# Mutations in a minibinder against an acyl-CoA thioesterase

The target was an acyl-CoA thioesterase from Hyphomicrobiales.

Target sequence: MFRTTLPLRFGDCDPSGIAYYPSYLKLMDGAIEDFFESLGAPRRRMIEETRIGTPTITLELTFLKPGFQGDILHFAIAVRTIGRTSLDLGHTVSTNGDTLWTARHRLVATDLDTHTSRPWPDDLRQKLLPHLET

Starting binder sequence: SLRLLIEFLSSTKDSAEFVVSVYDEDGRLIASEPATVDLPGLSALDKMEKTFKAHQDTVGRLMH

Predicted complex (target, then binder):
């Protein structure tokens, strides 16, 4: 399971200091970028060299508790399924031992030149395999 | 707890269409509406964040 931390910042929150849910999408995107970078697949290289995108097919968020400005968010990313062209991730985000939200998330590897799905590059698939959780 | 479901419907070269649905803790559908996201082939979540912040009000109101 991949783990990273990101702070909940002023710009992520409404005027009352409570996180507004679209900000969670940006934060999760950053955590996913960090995950792929830890596998040797920084987003810059994926876009500019490999020409692969990872658009979302489905995302189901479950909101358990609100987040507040200044919270340090602990992101946990589990790889649930590695398909030929798809990737199923589980997300858990917590602060101070409290789970704020969870997500089930399907991505598709997409060729940026043809805009069609494609197989994951073999080296990336091999780097994903140790993160597969049952 | 509320659940938010975002599902891909279709795309063009320049945009993708999604359905955004909100469910209550009993699994009952509370709201559902389409959303269009520009340039979805790169990283959809960052683009969705901007679209949903600009998009009004039904889903945002229910989540706050």
């Amino acid at each position: 399971m991949f783990r990273t931390t990101l702070p909940l910042r002023f710009g992520d929150c409404d005027p009352s200091g409570i996180a507004y849910y679209p900000s969670y999408l940006k934060l999760m995107d950053g955590a996913i970028e960090d995950f792929f970078e830890s596998l040797g697949a920084p987003r810059r290289r994926m876009i500019e060299e490999t020409r692969i995108g990872t658009p979302t097919i489905t995302l189901e968020l479950t909101f358990l508790k609100p987040g507040f400005q200044g919270d340090i968010l602990h992101f946990a990313i589990a790889v649930r399924t590695i398909g030929r062209t798809s990737l199923d991730l589980g997300h858990t985000v917590s602060t101070n031992g409290d789970t704020l939200w969870t997500a089930r998330h399907r991505l598709v590897a997409t060729d940026l030149d043809t805009h069609t799905s494609r197989p994951w590059p073999d080296d990336l698939r091999q780097k994903l395999l140790p993160h597969l959780e049952t | 707890s509320l659940r938010l479901l975002i599902e891909f419907l279709s795309s063009t070269k320049d945009s993708a269409e999604f359905v955004v649905s909100v469910y209550d803790e009993d699994g009952r559908l509370i709201a559902s509406e389409p959303a269009t996201v520009d340039l979805p082939g790169l990283s959809a979540l960052d683009k969705m964040e901007k679209t949903f912040k600009a998009h009004q009000d039904t889903v945002g109101r229910l989540m706050h």

However plausible, all structures and binding effects described here were computed predictions, not measurements.

1. The first mutant changed the binder from L to K at position 2, R to S at position 3 and V to F at position 59. The predicted verdict was impaired binding. In the binder's first strand, K2 kept the backbone hydrogen bond with target F63, but S3 gave up arginine's salt bridge with target E60 and its packing against T62. In the helix, F59 lost valine's contact with target Y21. Either loss could have contributed, and the starting design remained the incumbent.

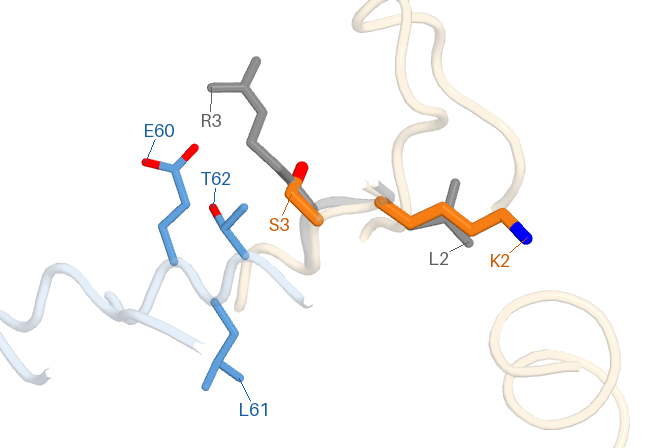
L to K at position 2 and R to S at position 3, with old side chains gray, new ones orange, and target E60, L61 and T62 blue. In every panel, a dashed line is a polar contact in that particular model; the text counts only contacts that most of the models share.

2. Introducing P to A at position 34 and H to N at position 64 was predicted to raise binding greatly. Position 34, in the third strand, had no stable target contact before or after, and terminal N64 lay against target Y20 as histidine had. The binder nevertheless shifted: its A44 reached target L112 and its F52 reached target K26 and D29, while its L4 left target Y21 and its L45 left target M28 and D29. The new seating may explain the gain, though neither mutation could be credited alone. Both were carried forward.

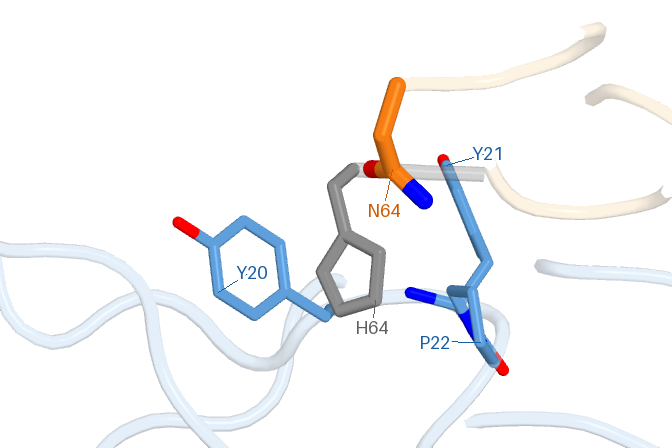
H to N at position 64 near target Y20, Y21 and P22, with the old binder laid onto the new pose.

3. With S to I at position 1 and F to L at position 52, the binder was expected to bind far worse than the incumbent. I1 still touched target L64. In the helix, F52 had rested against target L25, K26 and D29, whereas L52 met Y21 and P22 in a shifted pose, and binder Q56 lost its hydrogen bond to the target P22 backbone. The smaller leucine may have been unable to replace the ring's broad packing surface. Neither mutation was kept.

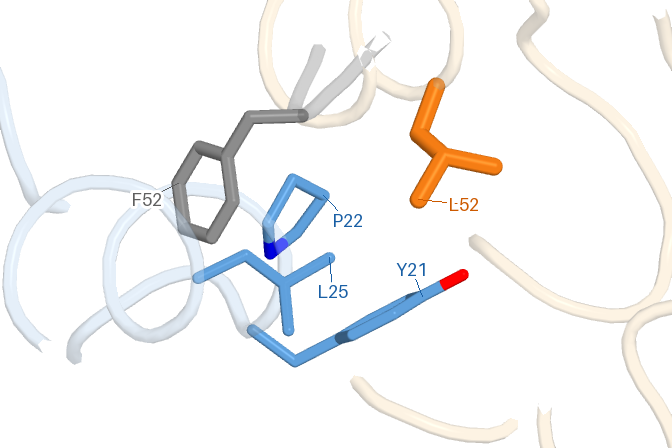
F to L at position 52 near target Y21, P22 and L25, with the old binder laid onto the new pose.

4. The modelled interaction of the mutant with R to E at position 3, L to N at position 5 and M to I at position 63 lost much strength. R3 had packed against target T62, whereas E3 put a negative charge near target E60, suggesting repulsion. N5 only grazed that glutamate, against which leucine had packed. I63 preserved the contacts with target Y21 and F63, although the pose moved. The incumbent stood.

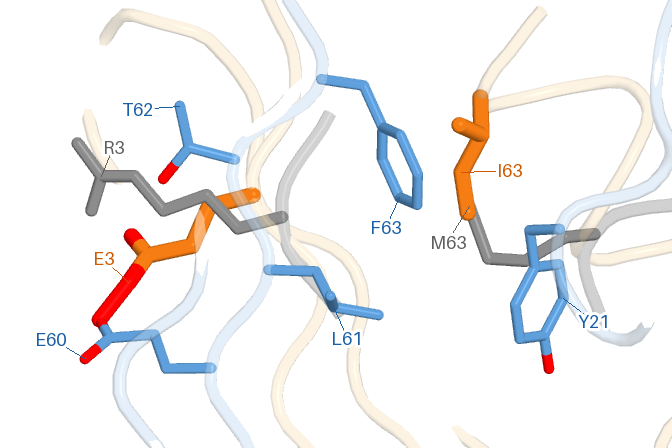
R to E at position 3 and M to I at position 63, with target Y21, E60, L61, T62 and F63.

5. The prediction for L to N at position 2 with T to I at position 12 was strongly affinity-reducing. N2 maintained the backbone pairing with target F63, but position 12 lost a backbone hydrogen bond with target H115, and binder N64 left target Y20. The far end of the first strand may have loosened, though the mutations' effects were not separated. Both were dropped.

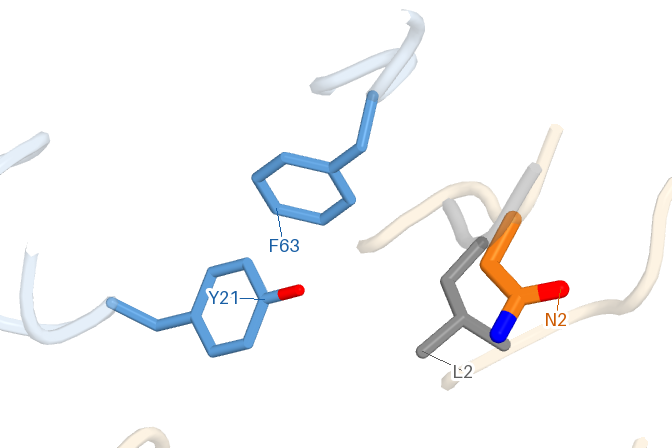
L to N at position 2, with target Y21 and F63.

6. For this binder, L to P at position 4 with M to Y at position 63 severely hindered predicted binding. L4 had paired its backbone with target L61 and packed against L61 and F63, while binder M63 had touched target Y21 and F63. The mutant could not be placed reliably. Proline lacks an amide hydrogen and plausibly broke the strand pairing, but the bulkier tyrosine may also have mattered. The incumbent was retained.

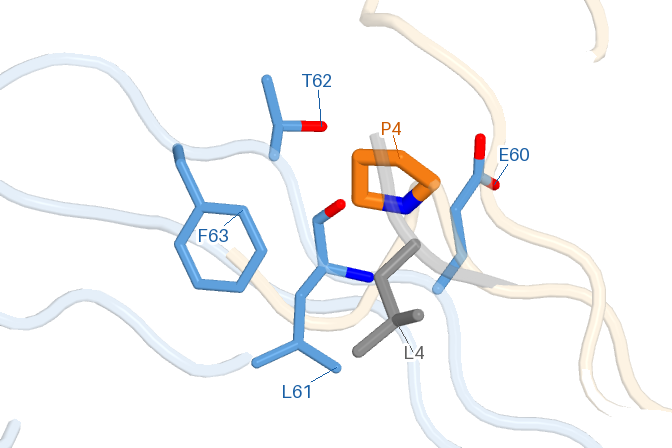
L to P at position 4, laid onto the earlier design's pose, with target E60, L61, T62 and F63.

7. For I to V at position 6 with T to N at position 12, the computed verdict was a greatly impaired binder. I6 had packed against target L25 and L59 and paired with the L59 backbone, and binder T12 had hydrogen-bonded to target H115. The shorter valine might have underfilled the hydrophobic site, but no dependable pose emerged to support this. Neither mutation was kept.

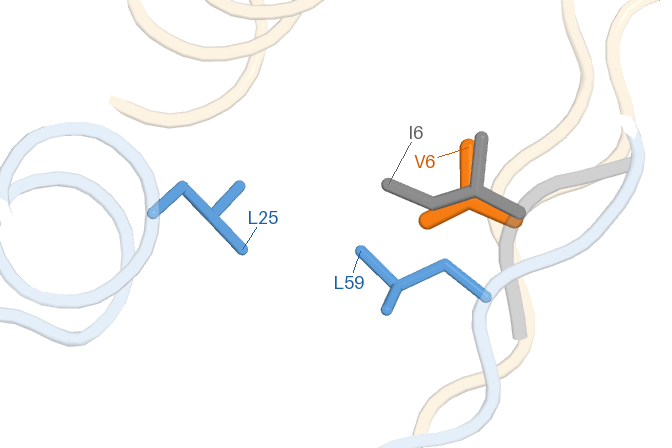
I to V at position 6, with target L25 and L59.

8. Introducing L to S at position 2, L to M at position 45 and K to R at position 53 raised predicted binding. S2 retained the backbone bond with target F63, and position 53 remained without a lasting contact. In the helix, M45 packed against target I47, which leucine had only brushed, so methionine's longer, flexible chain was a possible source of the gain. Binder N64 lost contact with target Y20. All three mutations entered the incumbent.

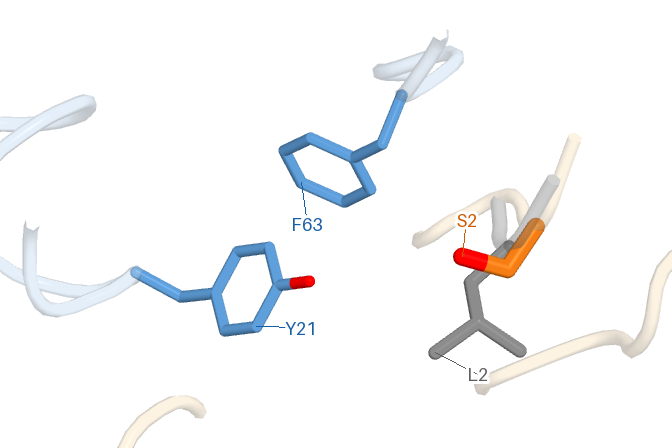
L to S at position 2, with target Y21 and F63.

9. With S to T at position 1 and V to F at position 59, the binder was expected to bind far worse. Position 1 stayed in marginal contact. F59 kept valine's contacts with target Y21, P22 and L25 and added F63. However, binder R3 lost its salt bridge with target E60, and binder L4 and I6 lost their packing against target F63 and L25, respectively. The large ring may have crowded the first strand. The incumbent stood.

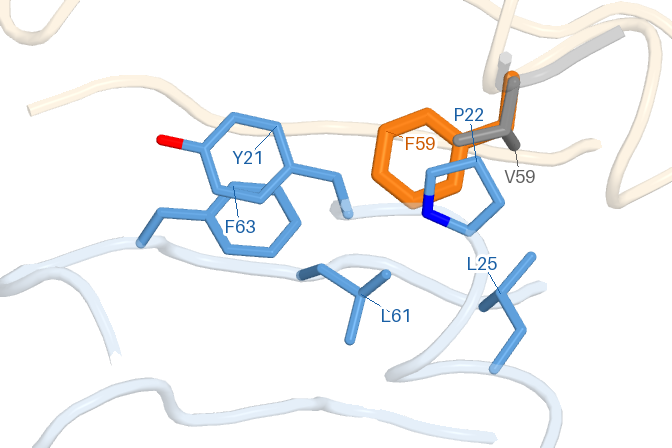
V to F at position 59, with target Y21, P22, L25, L61 and F63.

10. The modelled interaction of the mutant with H to V at position 55 gained strength over the incumbent. Both side chains only skimmed target L25 from the helix. Binder F8 moved its packing from target I57 to T56, and binder Q56 left target L25. A small nonpolar residue may have suited the leucine's surroundings better, but the contacts did not clearly explain the gain. The mutation was carried forward.

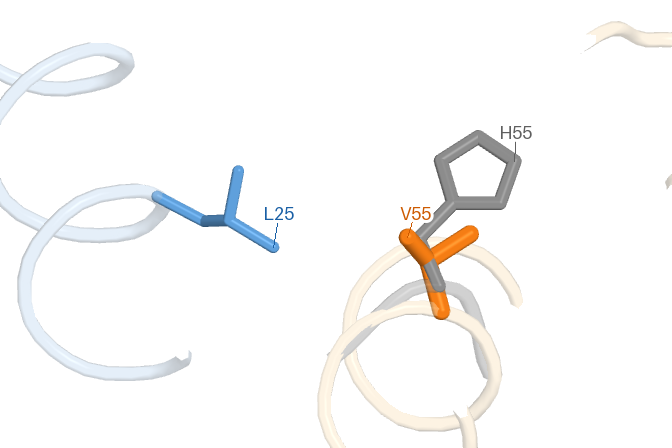
H to V at position 55, with target L25.

11. The prediction for S to A at position 1 with R to M at position 3 was strongly affinity-reducing. S1 had touched target L64, and binder R3 had packed against target T62 while forming a salt bridge with E60. Uncharged methionine could not supply that bridge, a likely cost, although the mutant's placement was too uncertain to assign contacts. Both mutations were dropped.

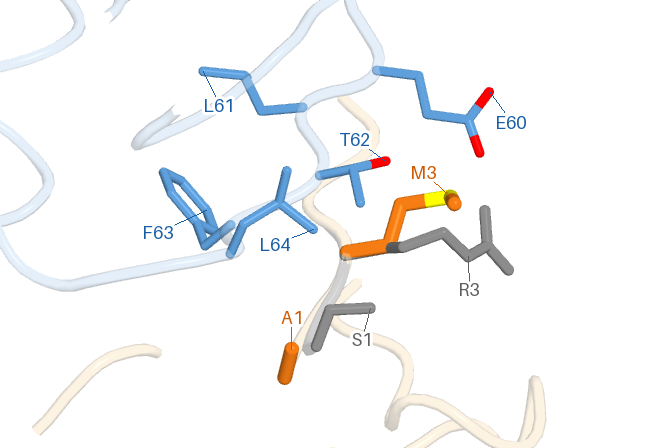
S to A at position 1 and R to M at position 3, laid onto the earlier design's pose, with target E60 through L64.

12. For this binder, S to I at position 11, M to F at position 48 and Q to L at position 56 were together predicted to be roughly binding-neutral. I11 gained contact with target P55, and position 48 exchanged target I47 for R43. L56 lost glutamine's hydrogen bond to the target P22 backbone but packed against P22, L25 and K26, while binder F52 left target L25. Added packing may have offset the losses. The incumbent was retained.

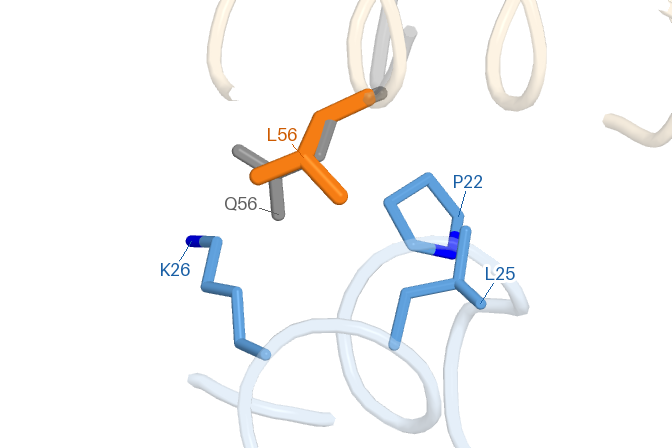
Q to L at position 56, with target P22, L25 and K26.

13. For I to M at position 6, A to N at position 44 and V to L at position 59, the computed verdict was a greatly impaired binder. M6 held on to target L59 but lost L25, and binder L4 lost target F63. N44 packed against target L112, which alanine had only grazed, and the new leucine kept valine's partners. Isoleucine's branched shape may have fitted better at position 6, though this was not isolated. None was kept.

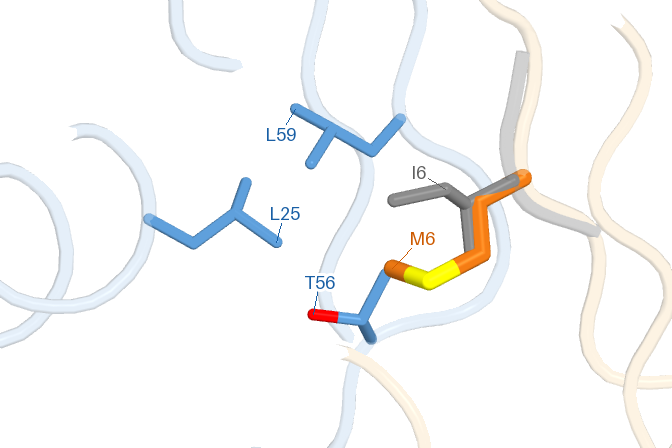
I to M at position 6, with target L25, T56 and L59.

14. Introducing E to V at position 17 left predicted binding essentially intact. This second-strand position made no persistent target contact with either side chain, which probably explained why removing its charge mattered little. The mutation was not adopted.

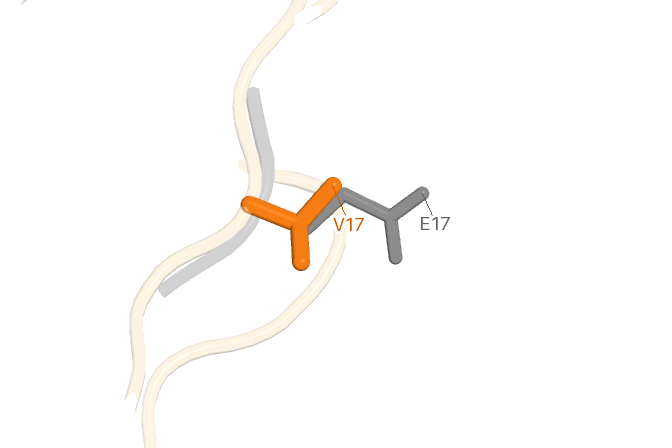
E to V at position 17, with no target residue close enough to draw.

15. With I to Y at position 6 and K to L at position 13, the binder was expected to bind worse. Y6 kept the backbone bond with target L59 and lay along T56 through L59, but lost L25, while binder L4 left target F63. Loop residue L13 touched target H115 as lysine had. Broader contact along the target strand apparently did not replace the lost hydrophobic packing. The incumbent stood.

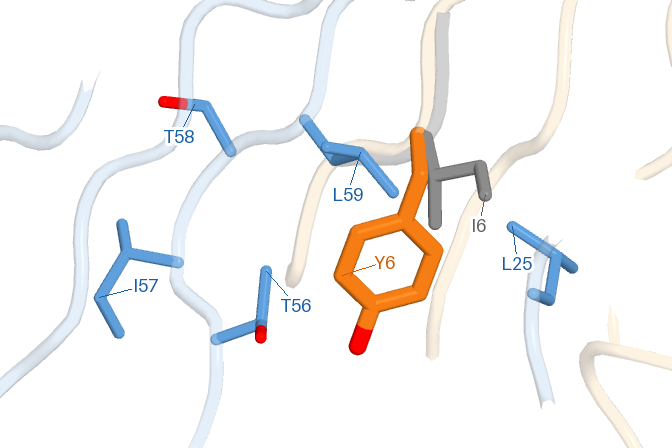
I to Y at position 6, with target L25, T56, I57, T58 and L59.

16. The modelled interaction of the mutant with M to F at position 48 and E to R at position 49 kept about the strength of the incumbent. Position 48 again traded target I47 for R43, seemingly an even exchange. The charge reversal at position 49 involved no stable target contact before or after. Neither mutation was adopted.

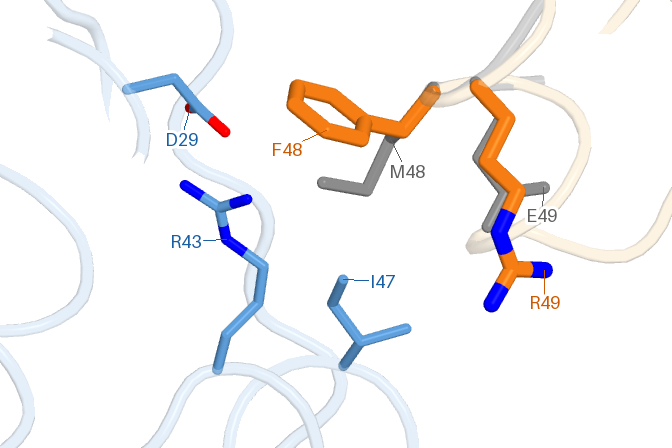
M to F at position 48 and E to R at position 49, with target D29, R43 and I47.

17. The prediction for R to K at position 53 was approximately affinity-neutral. Neither basic side chain engaged the target consistently. This reversion suggested that the gain in mutant 8 had come from position 2, position 45 or both. R53 was retained.

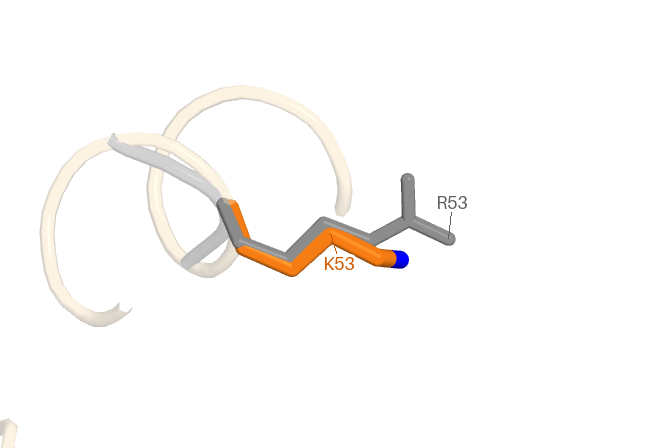
R to K at position 53, with no target residue close enough to draw.

The best design overall was mutant 10, which differed from the start by S2, A34, M45, R53, V55 and N64. It was predicted to bind far better than the starting design, with a confidently modelled interface.

Final binder sequence: SSRLLIEFLSSTKDSAEFVVSVYDEDGRLIASEAATVDLPGLSAMDKMEKTFRAVQDTVGRLMN

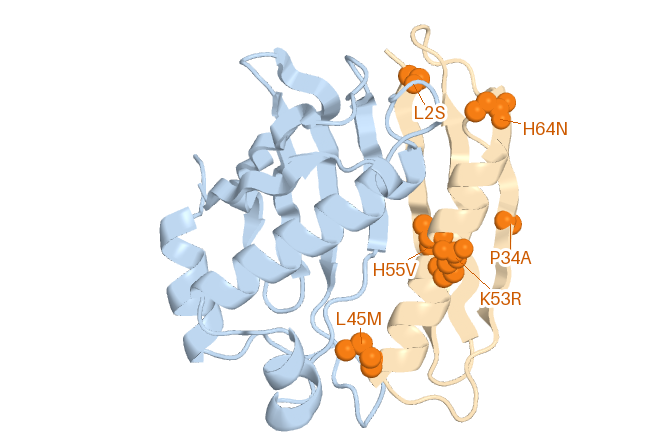
The final complex, with the target pale blue, the binder pale orange and side chains that differ from the start as orange spheres.

The predictions favored a binder strand whose backbone paired at positions 2, 4, 6 and 8 with target F63, L61, L59 and I57. Along it, they favored a positive arginine at position 3 opposite target E60, leucines at 4 and 5, and a branched isoleucine at 6 against target L25 and L59. In the helix, the favored design offered methionines at 45 and 48 to target I47, an aromatic ring at 52 to target L25, K26 and D29, and a compact valine at 59 to target Y21, P22 and L25. Binder M63 covered target Y21 and F63, while position 48 tolerated phenylalanine and position 56 tolerated leucine in place of its hydrogen-bonding glutamine. The predictions disfavored removing or reversing the charge at 3, proline at 4, replacing isoleucine at 6 or threonine at 12, leucine at 52 and larger residues at 59, although each of these cautions rested on mutants with several mutations.